# Designing a minibinder against TerB

The target is the tellurite resistance protein TerB from Roseimaritima, or possibly one domain of it.

Target sequence: MSNDFQAAEKKLNQQFYADVNEELMEDLHRDIDSVEEAEALAAVTGISDRNLLMELVTLKVSAETFAAFRMAPLVAVAWSDGQLQKQEREVLLDAAARKNIQHGSPAYRLLDEWLDRRPPEELMRVWLVYVEEICDALSNSAVSVLRAEVIGQAEMVAQAAGGFLGIGATNQAEKSVLTTIRNAFPREMT

Starting binder: SAPERIPSLARRAVRLAKEGDFDEAKASVREAREILAESGDDGDEELRQLIELADYYVELRIRYQ

Computed backbone of the complex, before any changes:
């Protein structure tokens, strides 16, 4: 073998290992960023369930976008029949504004993404885990206030797709999602 | 060759740290360091940085546990 061939082979092997190492470094940086974001999210939200925190980060939820995640049940209602209507979007964004999700904020942009393209089913599943965790830590009166707020807003989104005659009929898909939301909360105490 | 094992040892350390096997994760980082030192590739800055980054990740997971 000539010296030129051996030098070329060595350079090709070095380039291959450099490419593999660069990919590993990028993956490792991404993993580090994910854990650091989960730490920041835990500090802001008080969530201690590590699996829940990592699932939130996978959904692109950060300390700055957590407010959008709290809107997940409304997003689920809006997508319940496979299409999101303009009226549902408007009602949902009005609810977001009342929660101080400002236009152009990171939380607003994440919510807008979810309203443009149906989010993964994991969004609602993770929200159900989250609600169970926070309801275990809240007083019965705080749970009752939260339940009324979430269900009321979800019902407004469902009714926003109402018929041409102004009759806000809720279809079966929306009713199914609303039932899932209601069942996420502890039963009301008398 | 021995230095070719360093990336796989780094991947192993990361996996073990994700699984909560922190003693074994630290051992994998330590083995990678020994290989680099024994091979005489102390000047291979990329492999050294990979090992240090994996070590930081393991320590981060220990702190976050």

All structures and outcomes here are computed, and none rests on a binding measurement.

1. The first candidate carries E46R in the binder's third helix, where the glutamate only grazes target A18 and N21. The swap is predicted to leave binding about as it is. The arginine forms a salt bridge with target E22, but such a pair may earn little more than it costs in displaced water. The starting design remains the baseline.

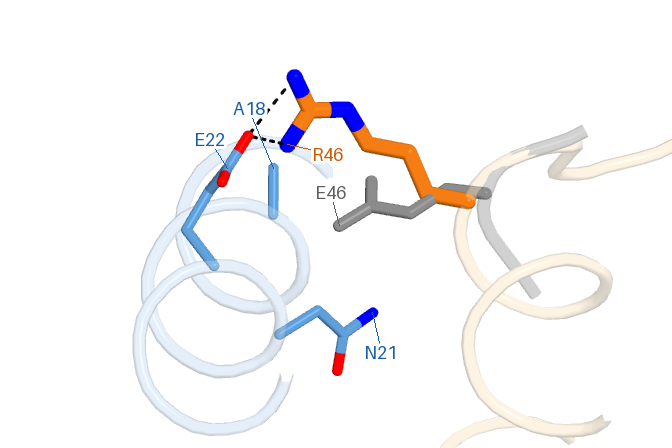
E46R beside target A18, N21 and E22, with the old side chain gray, the new one orange and target residues blue. Each close-up shows one of several predicted models, with close polar atoms joined by dashes; only those that persist from model to model count as bonds in the text.

2. Y56F removes the hydroxyl from a third-helix tyrosine that rests on target I32 and hydrogen-bonds to E36. This variant is expected to lose affinity, so Y56 stays. The pose shifts: the ring moves to target L28, binder K18 loses its salt bridge to target D31, and binder E4 approaches the like-charged target E9. The hydroxyl probably helps hold the helices in register.

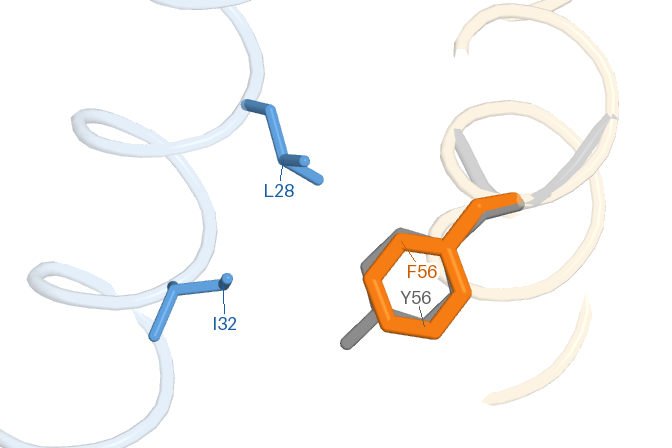
Y56F with target L28 and I32, the old binder laid onto the new pose.

3. R63T, near the end of the third helix, replaces an arginine paired with target E39. With this swap the binder is predicted to bind less strongly, and R63 is retained. Threonine makes no lasting contact, presumably because it has neither the reach nor the charge to engage the glutamate.

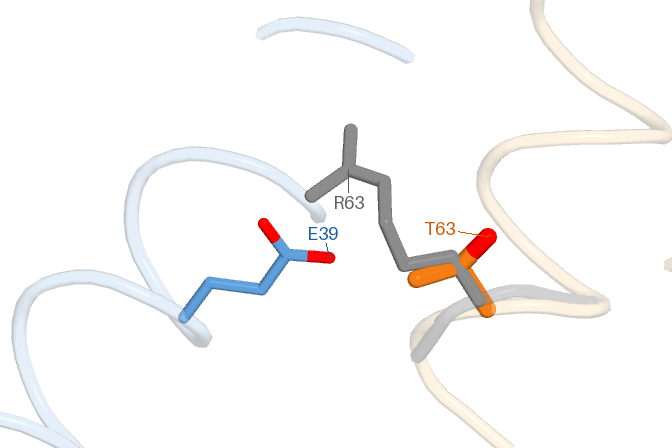
R63T with target E39.

4. R61E reverses the charge of a third-helix residue that just brushes target V35. After this swap, the target is predicted to be bound better than by the baseline. The glutamate forms a salt bridge with target R50, so a likely repulsion between arginines becomes an attraction. This candidate is the new baseline.

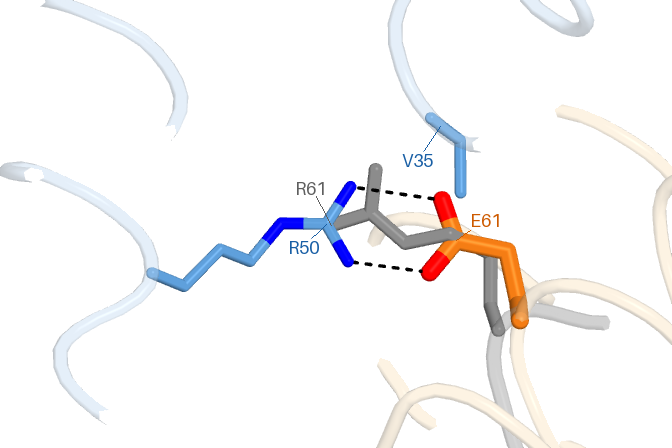
R61E with target V35 and R50.

5. V14L enlarges a first-helix valine that sits against target L28. Compared with the baseline, the variant ranks far lower for predicted binding and is dropped. No reliable pose emerges, so the cause is uncertain, but there may be too little room here for leucine.

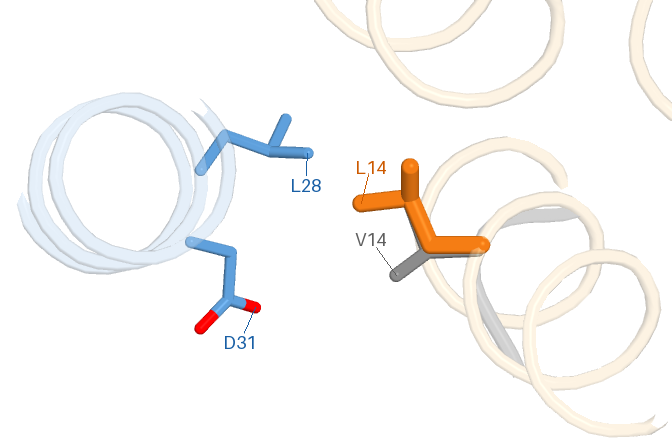
V14L laid onto the earlier design's pose, with target L28 and D31.

6. E61K puts lysine in place of the glutamate that pairs with target R50. The change hurts predicted binding, so E61 stays. Lysine lies against target V35, but the salt bridge is gone. Both positive residues tried here trail glutamate, which suggests that the charge of target R50 matters.

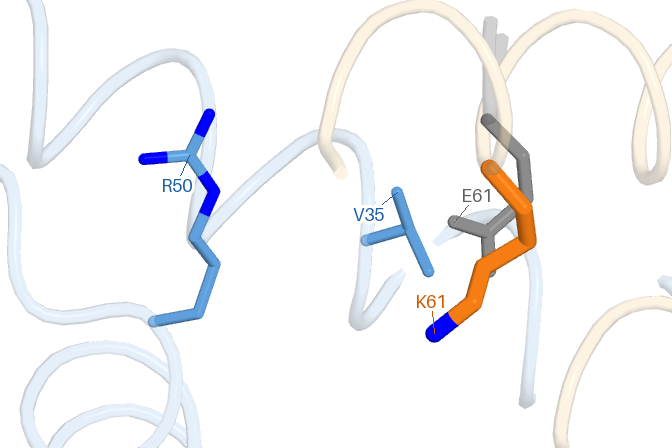
E61K with target V35 and R50.

7. Y64D replaces the tyrosine at the end of the third helix, whose ring lies across target V35, A38, E39 and R50. The swap greatly weakens modelled binding and is discarded. The binder can no longer be placed with confidence. Aspartate probably leaves a largely nonpolar patch uncovered while bringing a negative charge close to target E39.

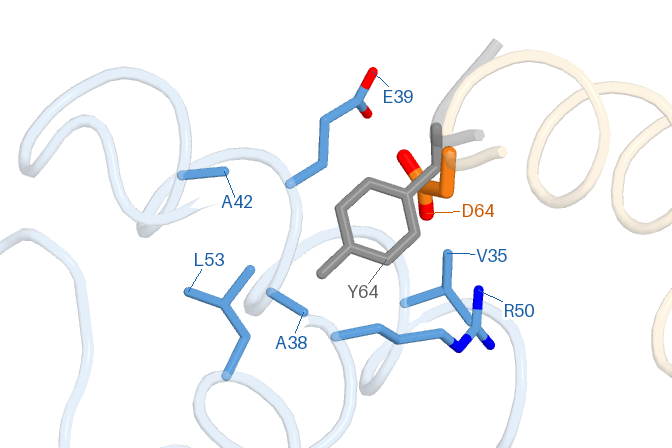
Y64D laid onto the earlier design's pose, with target V35, A38, E39 and R50.

8. K18F exchanges a first-helix lysine, salt-bridged to target D31, for an aromatic ring. The variant is expected to lose a great deal of affinity, and the baseline keeps K18. Phenylalanine finds no stable partner on the target, likely because a carboxylate offers little to a nonpolar ring.

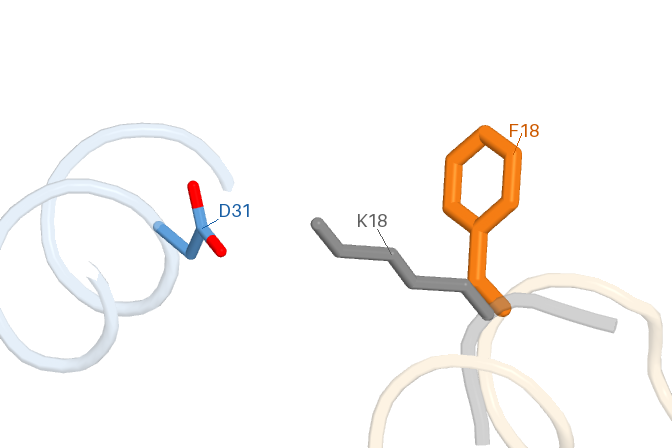
K18F with target D31.

9. This candidate combines E46N, L50H, Y56A and R63N along the third helix. In the baseline, E46 touches target N21, L50 covers target L24 and M25, Y56 engages target I32 and E36, and R63 pairs with target E39. With all four swaps, the target is predicted to be bound far worse, and none is kept. There is no trustworthy pose. Stripping several contacts at once is a plausible cause, though no single swap can be blamed.

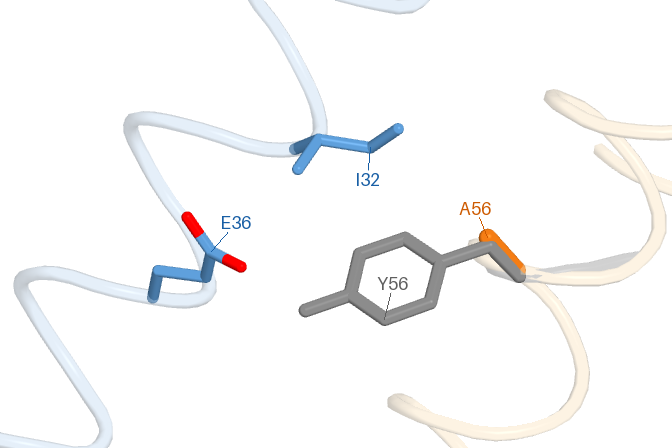
Y56A, with the variant laid onto the earlier design's pose, beside target I32 and E36.

10. Y64F takes the hydroxyl off the ring that covers target V35, A38, E39 and R50. Set against the baseline, this variant ranks higher for predicted binding. Phenylalanine keeps those contacts and adds target L53, suggesting that a wholly nonpolar tip settles more comfortably beside the leucine. F64 goes into the baseline.

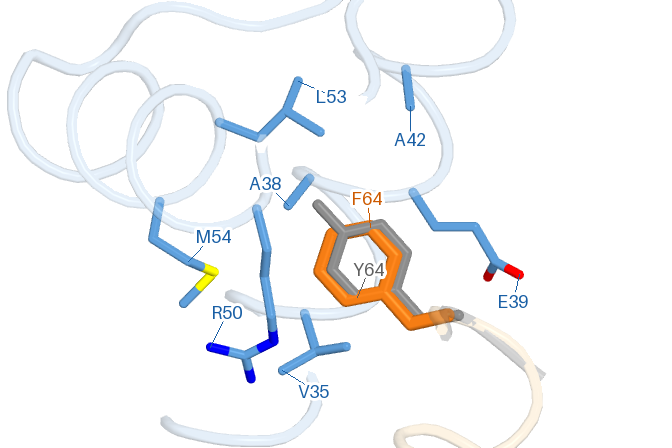
Y64F with target V35, A38, E39, R50 and L53.

11. Next, D21R, E46M, L50I and F64L come together. Binder D21 lies in a loop without a regular target contact, E46 skims target A18 and N21, L50 rests on target L24 and M25, and F64 occupies the patch just described. The combination helps predicted binding and becomes the baseline. R21 still has no steady partner, M46 lies against target N21, and I50 reaches target N21 as well as L24 and M25. L64 keeps the patch except for target V35. Elsewhere, binder R11 gains a salt bridge to target D27 and binder Q49 meets target M25, while binder V14 eases off target L28. A closer fit around target N21 to D27 may be responsible, but the swaps cannot be credited separately.

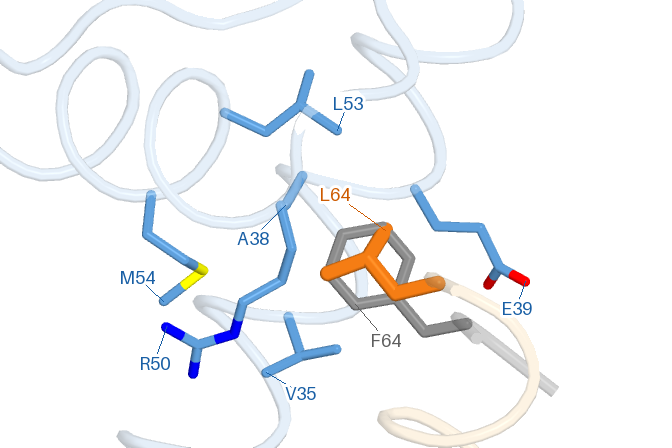
F64L with target V35, A38, E39, R50 and L53.

12. Q49R lengthens and charges the third-helix glutamine that now touches target M25. The swap sharply weakens computed binding, so Q49 stays. Arginine still touches target M25, and at the far end of the helix binder L64 loses contact with target E39. These small differences do not explain so large a drop.

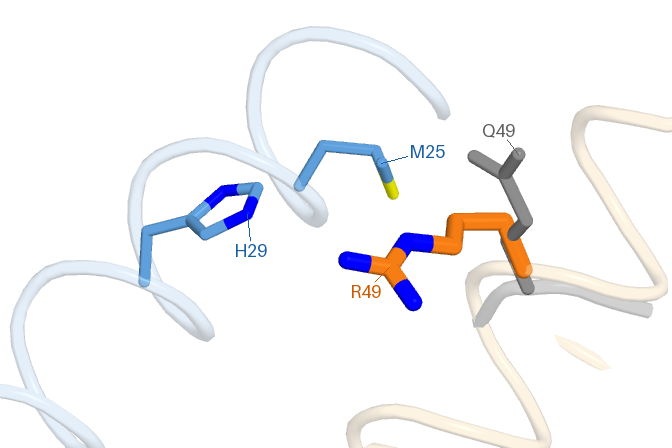
Q49R with target M25 and H29.

13. L60Y replaces a third-helix leucine nestled among target I32, V35 and E36. The variant is expected to lose affinity and is set aside. Tyrosine keeps target V35 and E36 and hydrogen-bonds to E39, but leaves I32. The new polar bond apparently fails to repay the lost hydrophobic fit.

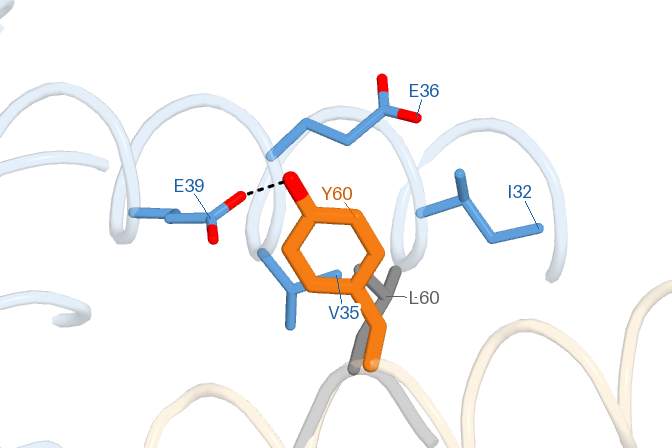
L60Y with target I32, V35, E36 and E39.

14. V14S puts a small polar residue in place of the first-helix valine, which by now only lightly touches target L28 and D31. Carrying serine, the binder is predicted to bind far less strongly, and V14 is retained. The pose is different, with the serine hydrogen-bonded to target H29. Since leucine also fares badly, valine's compact nonpolar shape may support the binder's own packing or its seating on the target.

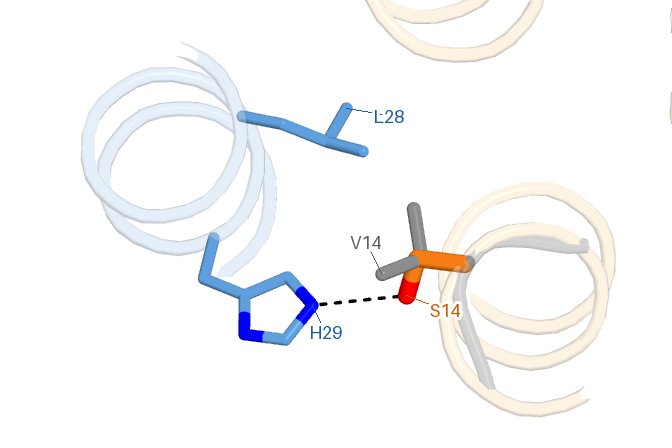
V14S with target L28 and H29, the old binder laid onto the new pose.

15. E61D shortens the acid paired with target R50 by one methylene. After this swap, the target is predicted to be bound far worse than by the baseline, which keeps E61. The salt bridge survives, although binder L64 slips off target E39. The shorter reach might strain this end of the interface, but the contacts hardly account for the size of the loss.

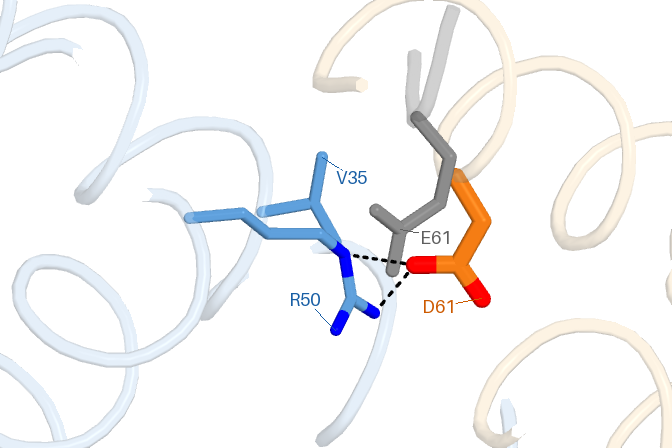
E61D with target V35 and R50.

16. E4S trims a glutamate early in the first helix that makes only glancing contact with target Y17. Against the baseline, the variant ranks lower for predicted binding, so E4 stays. Serine has no persistent target contact. So faint an interaction explains little, and serine's weaker tendency to form a helix may contribute.

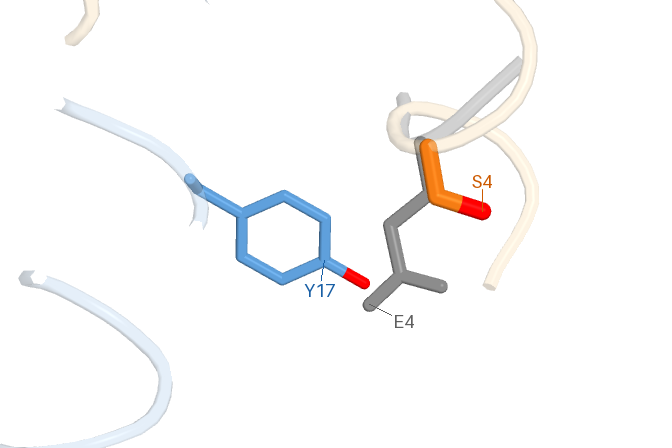
E4S with target Y17.

The best design overall is candidate 11, which ranks far above the start for predicted binding and has a confidently modelled interface. It differs from the starting binder by D21R, E46M, L50I, R61E and Y64L.

Final binder: SAPERIPSLARRAVRLAKEGRFDEAKASVREAREILAESGDDGDEMLRQIIELADYYVELEIRLQ

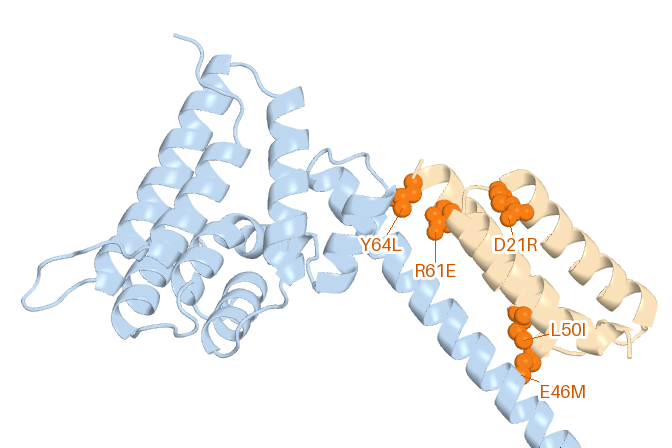
The final complex, with the target pale blue, the binder pale orange and side chains that differ from the start as orange spheres.

The predictions favor a binder that lays a mostly nonpolar helical face along the target from N21 to E39. Binder M46, Q49 and I50 cover the end around target N21, L24 and M25. Binder L53, Y56, Y57 and L60 surround target I32, with leucine preferred to tyrosine at 60 and a hydroxyl at 56 to reach target E36. Binder position 64 wants a hydrophobic side chain against target A38, R50 and L53: phenylalanine improves on tyrosine, and leucine serves in the best combination, though it is never tested alone.

Around this core, the predictions favor complementary charges. Binder R11, K18 and R63 meet target D27, D31 and E39, respectively, and binder E61 meets target R50, where glutamate's length seems to matter along with its charge.

The changes to avoid are removing those charge pairs, putting a positive residue at binder position 61, aspartate at 64 or arginine at 49, and trading V14 for a larger or polar residue. Even the peripheral binder E4 is favored over serine. A new salt bridge or hydrogen bond is not enough by itself to improve predicted binding, particularly when it comes with lost packing or an altered pose.